This document concerns a DUF2255 family protein from Limosilactobacillus and a small helical binder aimed at it.

Target sequence: MRWAKKEIEQINTTQVIHNKPLNNDNTFFEERPIWVVAFTNRLFVRAELGIETKWYKKCIANGGVIDVLGQSYHVIYVPVTNPQTIKCVTQKYLDKYHWQLPIKLMISRNVENSTLELIKK

Starting binder sequence: MTYEEATRNVLIAIYHLITSHNEPEAQRQKAALQKRFVELEAEGTKEAEKQIRVVAVQLKELVEKYDNQ

Backbone model:
């Protein structure tokens, strides 16, 4: 399903979403707050340890739920491989978080390679 | 631990603190260590590199403290 424009606007005003990747048995692996950015009504996240991050692997394998502003969305996580899209997502991270020191980490090549698109189920 | 690894660990720890822990004391402790990191990074000496490893450990301990509450 596509994200509604109002959903994107609301989610983009928050610093974090709560990410709840699923295990194979549909229990939650964990719940952690993570950064989120939007580009062309699409949502993206990155894993702070790169593609070796445990929650990254769970997200790709099993999907998950995100909680934001009192709403829960079942999502799948699709790795982004298009270099131009990755570059645009990096710019959105800079636009939203440039004043915070971890931005240096989140735009690094290793973390850029962990870019995931969130798609509503 | 290399200088690059220590620097990355500092940034990871700061990310975890700002996304997960917003108590005023956690924020003050994070701010102090973050300022120390910026000063050490700007200094750029071998001694400053050693001290960045210390900051990385201190930030990791701080994250663990609040995660276990």
């Amino acid at each position: 399903m596509r994200w509604a424009k109002k959903e994107i606007e609301q989610i983009n005003t928050t610093q974090v979403i709560h990410n709840k990747p699923l295990n194979n048995d549909n229990t939650f692996f964990e719940e952690r707050p993570i950064w989120v950015v939007a580009f062309t009504n699409r949502l993206f996240v990155r894993a702070e340890l790169g593609i070796e991050t445990k929650w990254y692997k769970k997200c790709i394998a099993n999907g998950g739920v995100i909680d934001v502003l009192g709403q829960s969305y079942h999502v799948i996580y699709v790795p982004v491989t298009n270099p131009q899209t990755i570059k645009c997502v990096t710019q959105k991270y800079l636009d939203k978080y440039h004043w915070q020191l971890p931005i240096k980490l989140m735009i690094s090549r290793n973390v850029e390679n962990s870019t995931l698109e969130l798609i509503k189920k | 631990m290399t200088y690059e690894e220590a620097t990355r660990n500092v940034l990871i720890a700061i990310y975890h603190l700002i996304t997960s822990h917003n108590e005023p004391e956690a924020q003050r402790q994070k701010a102090a260590l973050q300022k120390r990191f910026v000063e050490l990074e700007a200094e750029g000496t071998k001694e400053a590199e050693k001290q960045i490893r210390v900051v990385a450990v201190q930030l990791k301990e701080l994250v663990e403290k609040y995660d276990n509450q």

All structures and binding effects here are computed, not measured, and could be wrong.

Problem: The starting design is the first reference. The first candidate carries the edit Y15R. Y15 sits in the binder's helix 1, where its side chain hydrogen-bonds to the backbone of target W35 and rests against target W35, E48, P102 and M106. What does arginine do here?

Solution: The edit is predicted to be neutral, and the reference stays as it is. R15 still lies against W35, P102 and M106 and forms a salt bridge with E48, but the hydrogen bond to W35 is gone, as are H16's contacts with E48. The new charge pair probably offsets part of what is lost.

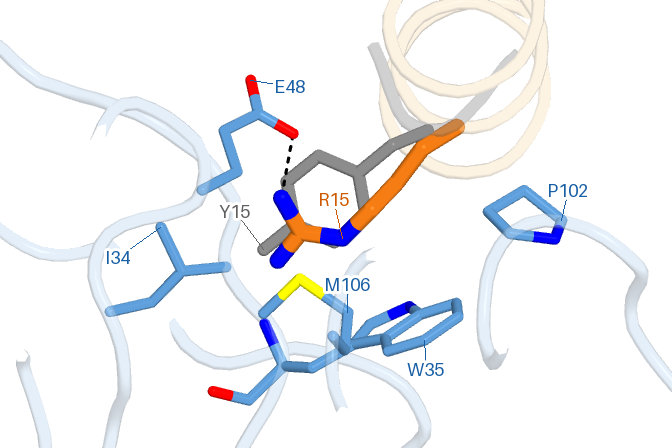
Close-up of Y15R with target residues I34, W35, E48, P102 and M106; the old side chain is gray, the new one orange and the target blue. Each close-up shows one of several predicted models, with close polar atoms joined by dashes; the text goes by what most predictions agree on, which may be fewer bonds.

Problem: The next candidate combines L11V, I18L and Q34M. In the reference, L11 (helix 1) touches target L101 and L105, I18 (helix 1) touches Q100 and P102, and Q34 (helix 2) lies on L101. How do three changes of side-chain shape fare together?

Solution: Predicted affinity falls sharply, and the edits are dropped. The model no longer places the binder with confidence, so there are no new contacts to read. Valine is smaller than leucine and may fill the space near L101 and L105 less well, but the three edits cannot be separated.

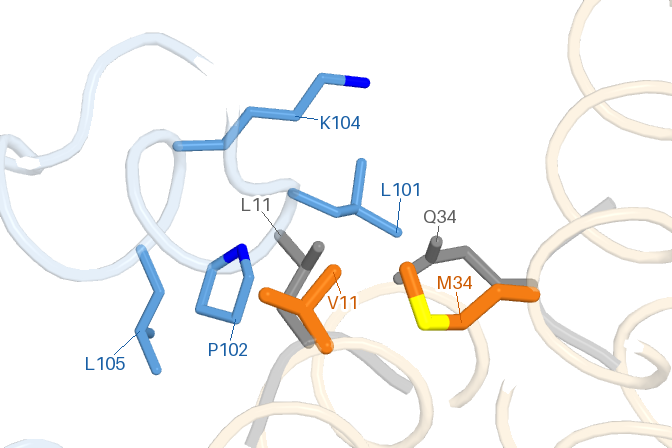
Close-up of L11V and Q34M with target residues L101, P102, K104 and L105.

Problem: Now R8Q, F37T and V38R are made together. R8 (helix 1) only grazes target L105, F37 (helix 2) lies against L101, and V38 beside it has slight contact with L101. Can more polar side chains serve here?

Solution: The modelled interface deteriorates badly, and the reference is kept. Q8 still only grazes L105 and T37 still reaches L101, while R38 touches L101 and gains a hydrogen bond to the backbone of W99. Threonine is smaller and more polar than phenylalanine, so it probably covers greasy L101 less well, though the blame may lie with any of the three.

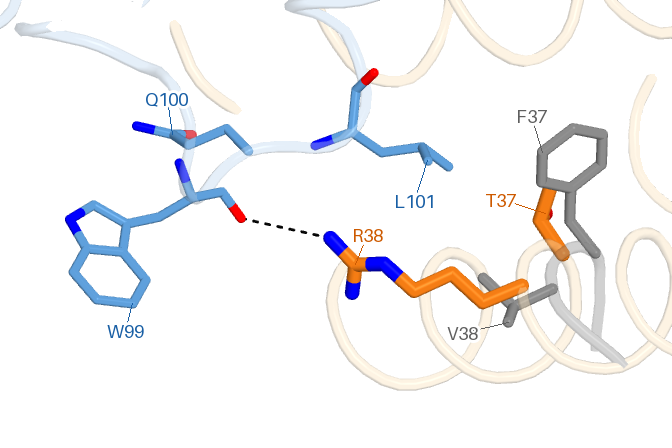
Close-up of V38R and F37T with target residues W99, Q100 and L101.

Problem: This candidate has Y15F, Q34N and F37V. Y15 holds its hydrogen bond to W35's backbone and its contacts with W35, E48, P102 and M106; Q34 and F37 both lie on L101. What follows from trimming all three?

Solution: The set is predicted to be strongly deleterious and is not carried forward. No trustworthy placement emerges, so the new contacts are unknown. F15 can neither hydrogen-bond through its side chain nor pair with E48's charge as arginine can, which may contribute, but the edits came together.

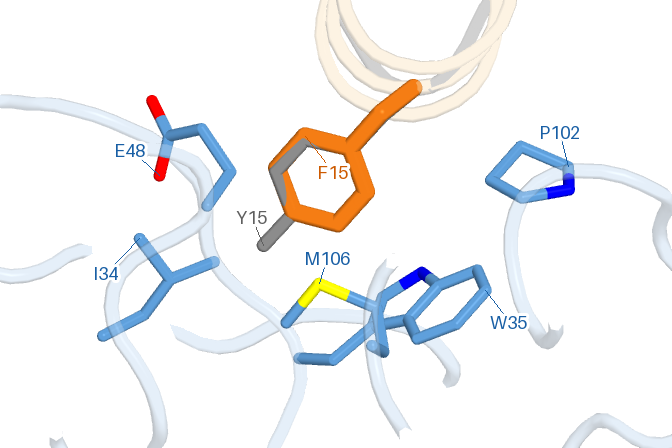
Close-up of Y15F with target residues I34, W35, E48, P102 and M106.

Problem: R8I is tried alone. R8, near the start of helix 1, has only marginal contact with target L105. Would a greasy side chain suit that leucine better?

Solution: Computed binding goes down by a large margin, and R8 stays. I8 makes no lasting contact with the target. So slight a change in contacts does not explain so large a fall, and the cause remains open.

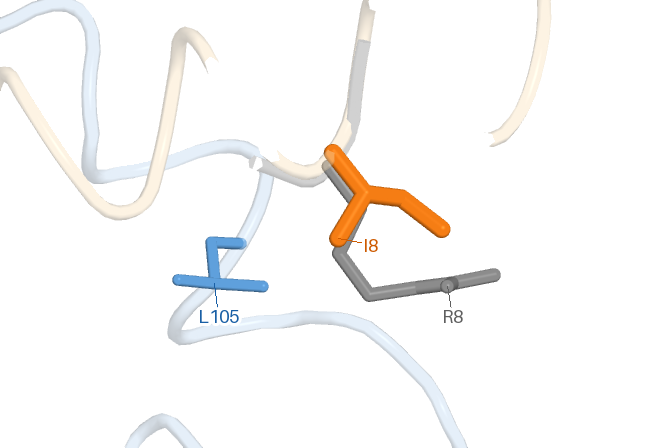
Close-up of R8I with target residue L105.

Problem: I14K is also a single edit. I14, in helix 1, lies against target P102. Can a long, charged side chain take its place?

Solution: Predicted affinity falls steeply, and the edit is rejected. The binder is not confidently placed, so K14's contacts cannot be described. A likely reason is that lysine's charge is poorly suited to a spot where isoleucine meets nonpolar proline.

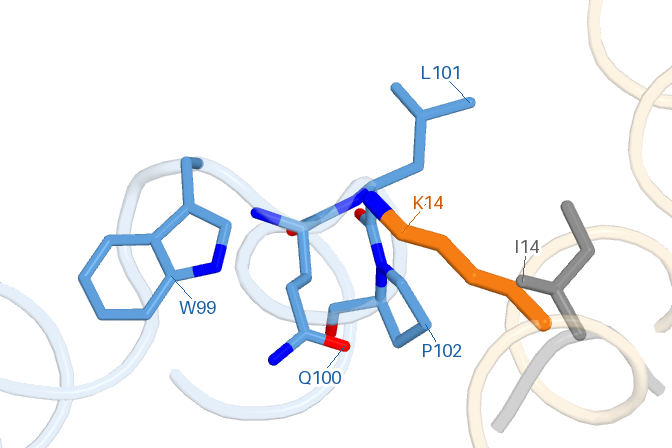
Close-up of I14K, laid onto the earlier design's pose, with target residues W99, Q100, L101 and P102.

Problem: H16F, I18V and E41D come as a group. H16 (helix 1) hydrogen-bonds to target E48 and touches it, I18 touches Q100 and P102, and E41 (helix 2) forms a salt bridge with K104. How does this mixture fare?

Solution: It is predicted to be highly deleterious, and the reference is unchanged. Again the model gives no dependable arrangement. Phenylalanine cannot offer acidic E48 the polar partner that histidine does, a plausible part of the loss, but no single edit can be blamed.

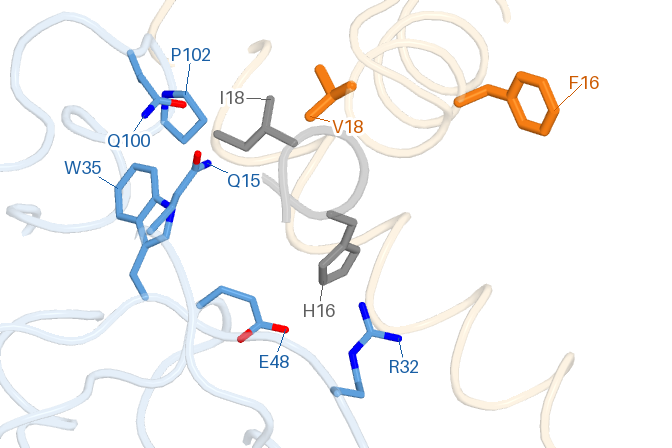
Close-up of H16F and I18V, laid onto the earlier design's pose, with target residues Q15, R32, W35, E48, Q100 and P102.

Problem: T7I, I12V and I18Y are combined. T7 (helix 1) has no steady contact with the target, I12 lies against L49 and L105, and I18 touches Q100 and P102. What do these three do together?

Solution: The modelled interface improves, and all three edits enter the reference. I7 still touches nothing steadily, and V12 keeps both L49 and L105. Y18 hydrogen-bonds to Q15 and Q100 and lies against W35 and Q100, while H16 loses its contacts with E48. Tyrosine's polar, aromatic side chain suits these neighbors, but the gain belongs to the group.

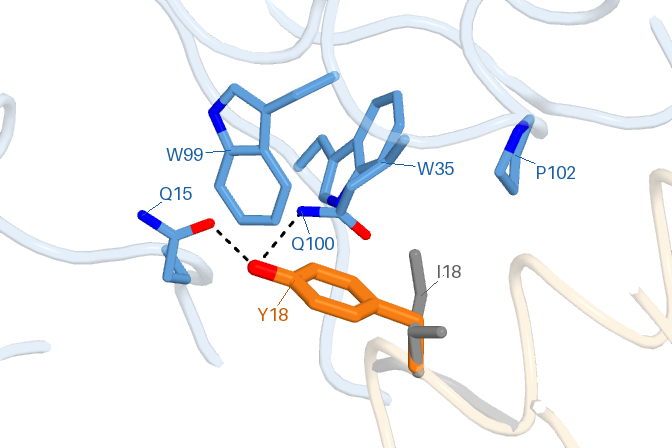
Close-up of I18Y with target residues Q15, W35, W99, Q100 and P102.

Problem: Starting from the new reference, L11I, V12L and Y15R are made together. L11 touches L101 and L105, V12 touches L49 and L105, and Y15 keeps its hydrogen bond to W35 and its contacts with W35, E48, P102 and M106. Does this reshaped stretch of helix 1 hold?

Solution: Computed binding goes down heavily, and none of the edits is kept. The binder's placement is uncertain, so contacts offer no explanation. Y15R alone was neutral in the starting design, which casts suspicion on the other two edits or on the combination, without proving either.

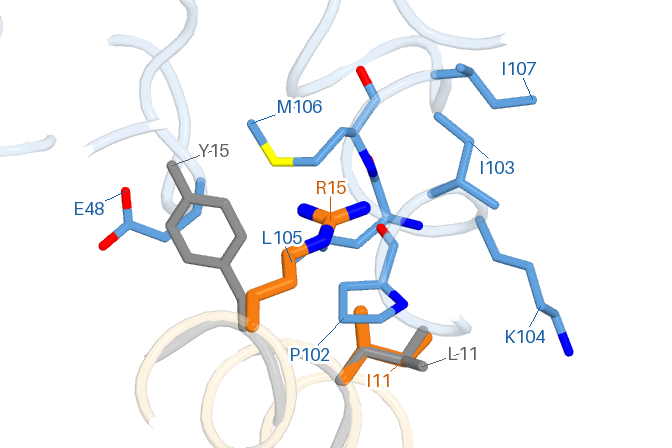
Close-up of Y15R and L11I, laid onto the earlier design's pose, with target residues E48, P102, I103, K104, L105, M106 and I107.

Problem: The single edit is H16R. In the current reference, H16 merely brushes target R32. Does a full positive charge matter here?

Solution: The edit is predicted to be close to neutral, and H16 remains. R16 sits near R32, a pairing of like charges. That repulsion would be expected to cost something, yet no clear penalty appears.

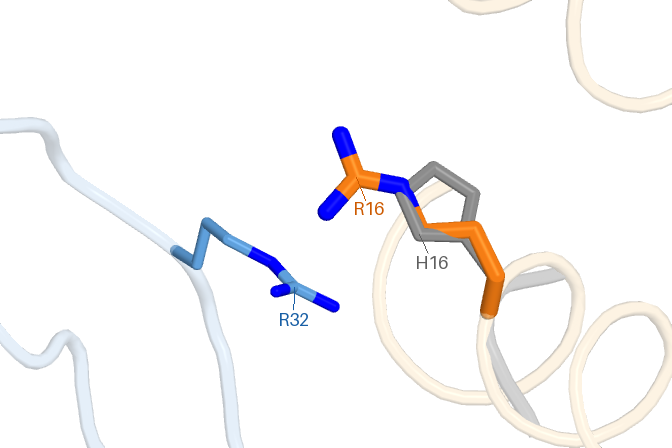
Close-up of H16R with target residue R32.

Problem: L11F, Y18F and F37L are tried together. L11 touches L101 and L105, Y18 hydrogen-bonds to Q15 and Q100 and lies against W35 and Q100, and F37 lies on L101. Can these nonpolar side chains be exchanged?

Solution: Predicted affinity drops severely, and the reference stands. No reliable pose is found. F11 is bulkier than leucine and may crowd L101 and L105, but the other two edits could matter as much.

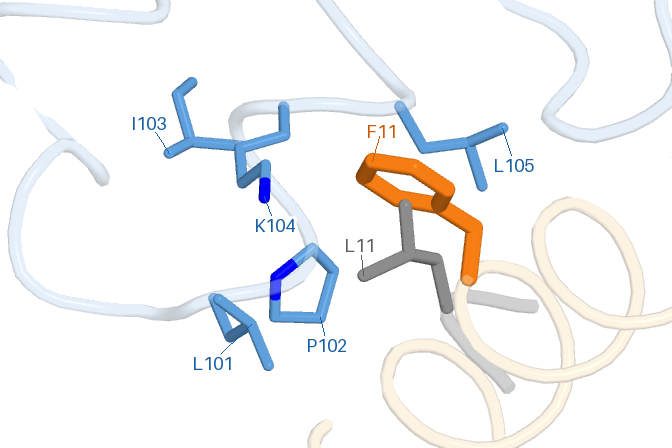
Close-up of L11F, laid onto the earlier design's pose, with target residues L101, P102, I103, K104 and L105.

Problem: E23G changes the loop after helix 1. E23 has no steady contact with the target. Can a residue away from the interface matter?

Solution: The edit is predicted to be deleterious, though not drastically, and E23 is kept. G23 touches nothing either. Elsewhere, Y18 loses its hydrogen bonds to Q15 and Q100 and its contact with W35, while gaining P102, and H16 regains a hydrogen bond to E48. The lost polar contacts may account for the fall, but why a distant edit causes them is unclear.

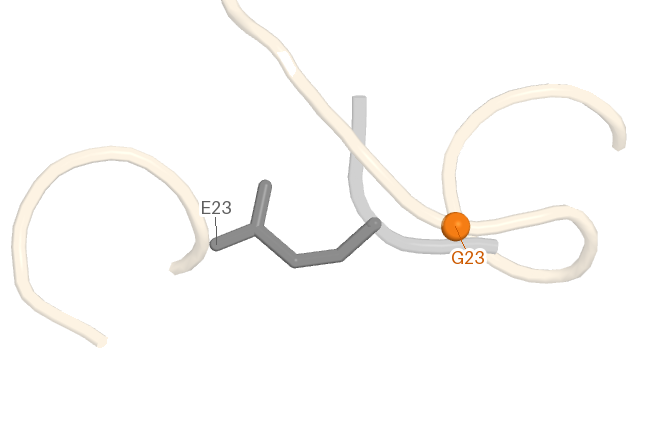
Close-up of E23G; no target residue is close enough to be drawn.

Problem: Y3L, H16R and N22P are combined. Y3 (helix 1) and N22 (the loop after it) have no steady target contact, and H16 barely meets R32. What does the set do?

Solution: The set is predicted to be beneficial, and all three edits join the reference. L3 and P22 still touch nothing on the target. R16 now lies against R32 despite the like charges, S20 gains contact with P33, and Y18 loses its hydrogen bond to Q100. Since H16R alone was neutral, the gain probably needs Y3L, N22P or the combination, but the contacts do not say which.

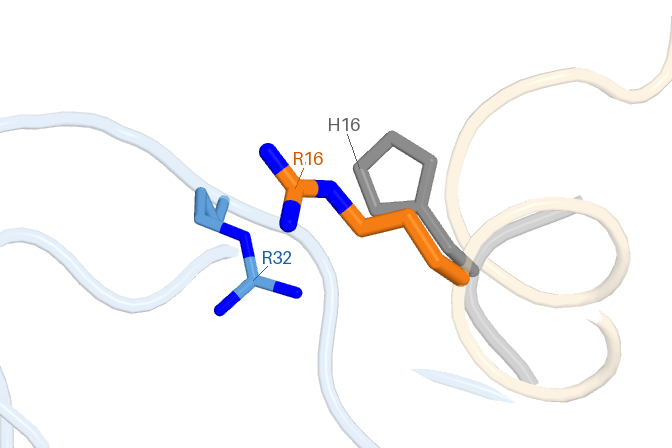
Close-up of H16R with target residue R32.

Problem: Y18I is tested alone. Y18 hydrogen-bonds to target Q15 and lies against W35 and Q100. What happens when isoleucine returns to this position?

Solution: Computed binding goes up, and I18 becomes part of the reference. It touches Q100 and P102 but gives up the hydrogen bond and W35. Nonpolar isoleucine probably suits P102 well enough to outweigh the lost polar contact.

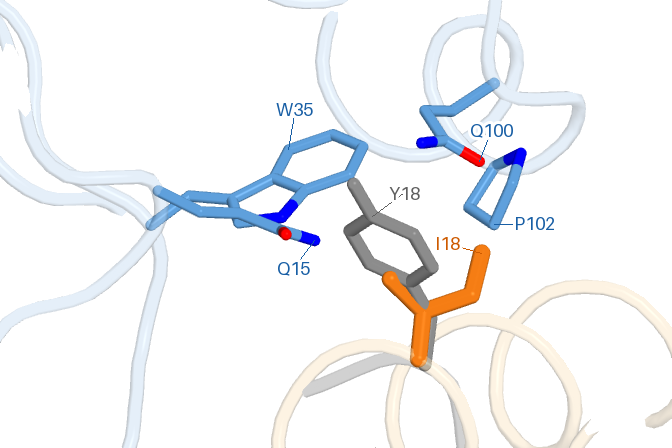
Close-up of Y18I with target residues Q15, W35, Q100 and P102.

Problem: V12R, V54K and V57K are made together. V12 lies against L49 and L105, while V54 and V57, in helix 3, have no steady contact with the target. How does added positive charge fare?

Solution: The trio is predicted to be neutral overall, so the reference does not change. R12 still reaches L49 and L105, and K54 and K57 remain free of the target. R16 gains contact with R32 but loses its salt bridge with E48, and I18 loses Q100. Arginine's long side chain can plausibly cover both leucines despite its charge.

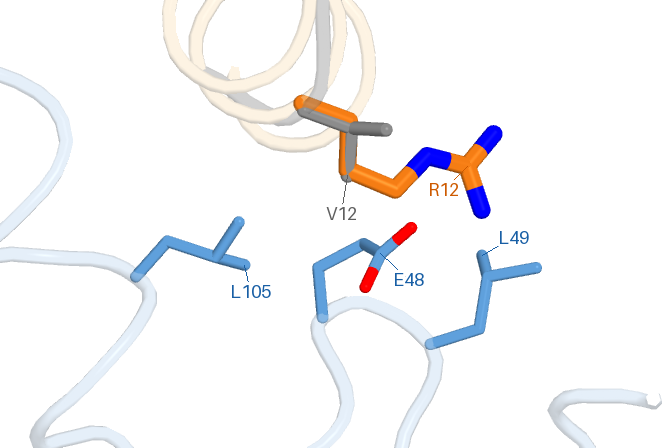
Close-up of V12R with target residues E48, L49 and L105.

Problem: The edit is I14W, where I14 lies against P102. Does a much larger aromatic side chain suit this position?

Solution: The modelled interface deteriorates greatly, and I14 is retained. W14 touches both L101 and P102, and I18 gains W35, but Q34 loses L101 and T19 loses W35. Tryptophan's bulk probably disturbs its neighbors more than its own extra contact helps.

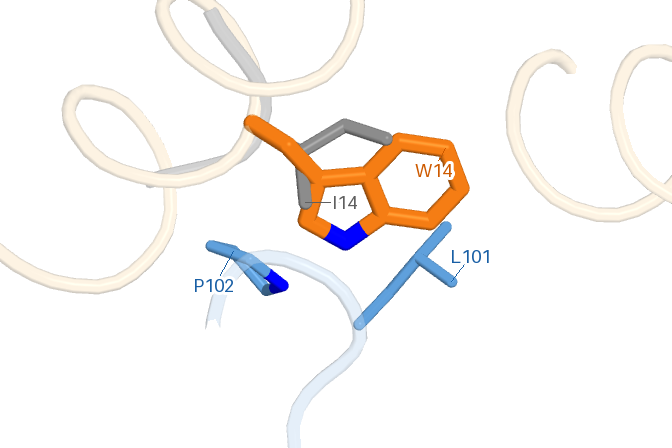
Close-up of I14W with target residues L101 and P102.

The overall best is therefore the reference set by Y18I. It differs from the starting design by Y3L, T7I, I12V, H16R and N22P, has isoleucine at position 18 as at the outset, and is predicted to bind far better than the start.

Final binder sequence: MTLEEAIRNVLVAIYRLITSHPEPEAQRQKAALQKRFVELEAEGTKEAEKQIRVVAVQLKELVEKYDNQ

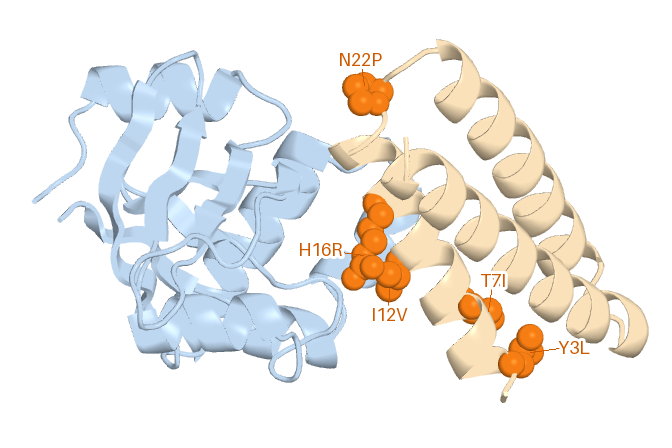
The whole final complex, with the target pale blue, the binder pale orange, and the side chains that differ from the start shown as orange spheres.

What does this target want from a binder? The predictions favor a helix 1 that lays nonpolar side chains along L49, L101, P102 and L105. I14 has the firmest case: lysine and tryptophan each fail alone, so a medium-sized, nonpolar side chain looks best. At 18, isoleucine beats tyrosine in a direct comparison. L11 is best left as leucine, though its replacements were only tried in groups. Position 12 is more forgiving, since valine and even arginine keep its contacts.

Around E48, a polar or positive side chain makes sense: Y15 can become arginine without clear loss in the starting design, and R16 is tolerated beside R32 while able to pair with E48. T19, never edited, hydrogen-bonds to P33's backbone and is worth keeping. On helix 2, Q34 and F37 cover L101 and E41 pairs with K104; every group that altered them does badly, which advises caution rather than proof.

The predictions also warn against charge or excess bulk at 14, against replacing R8 with isoleucine, and against glycine at 23, even where contacts do not explain why.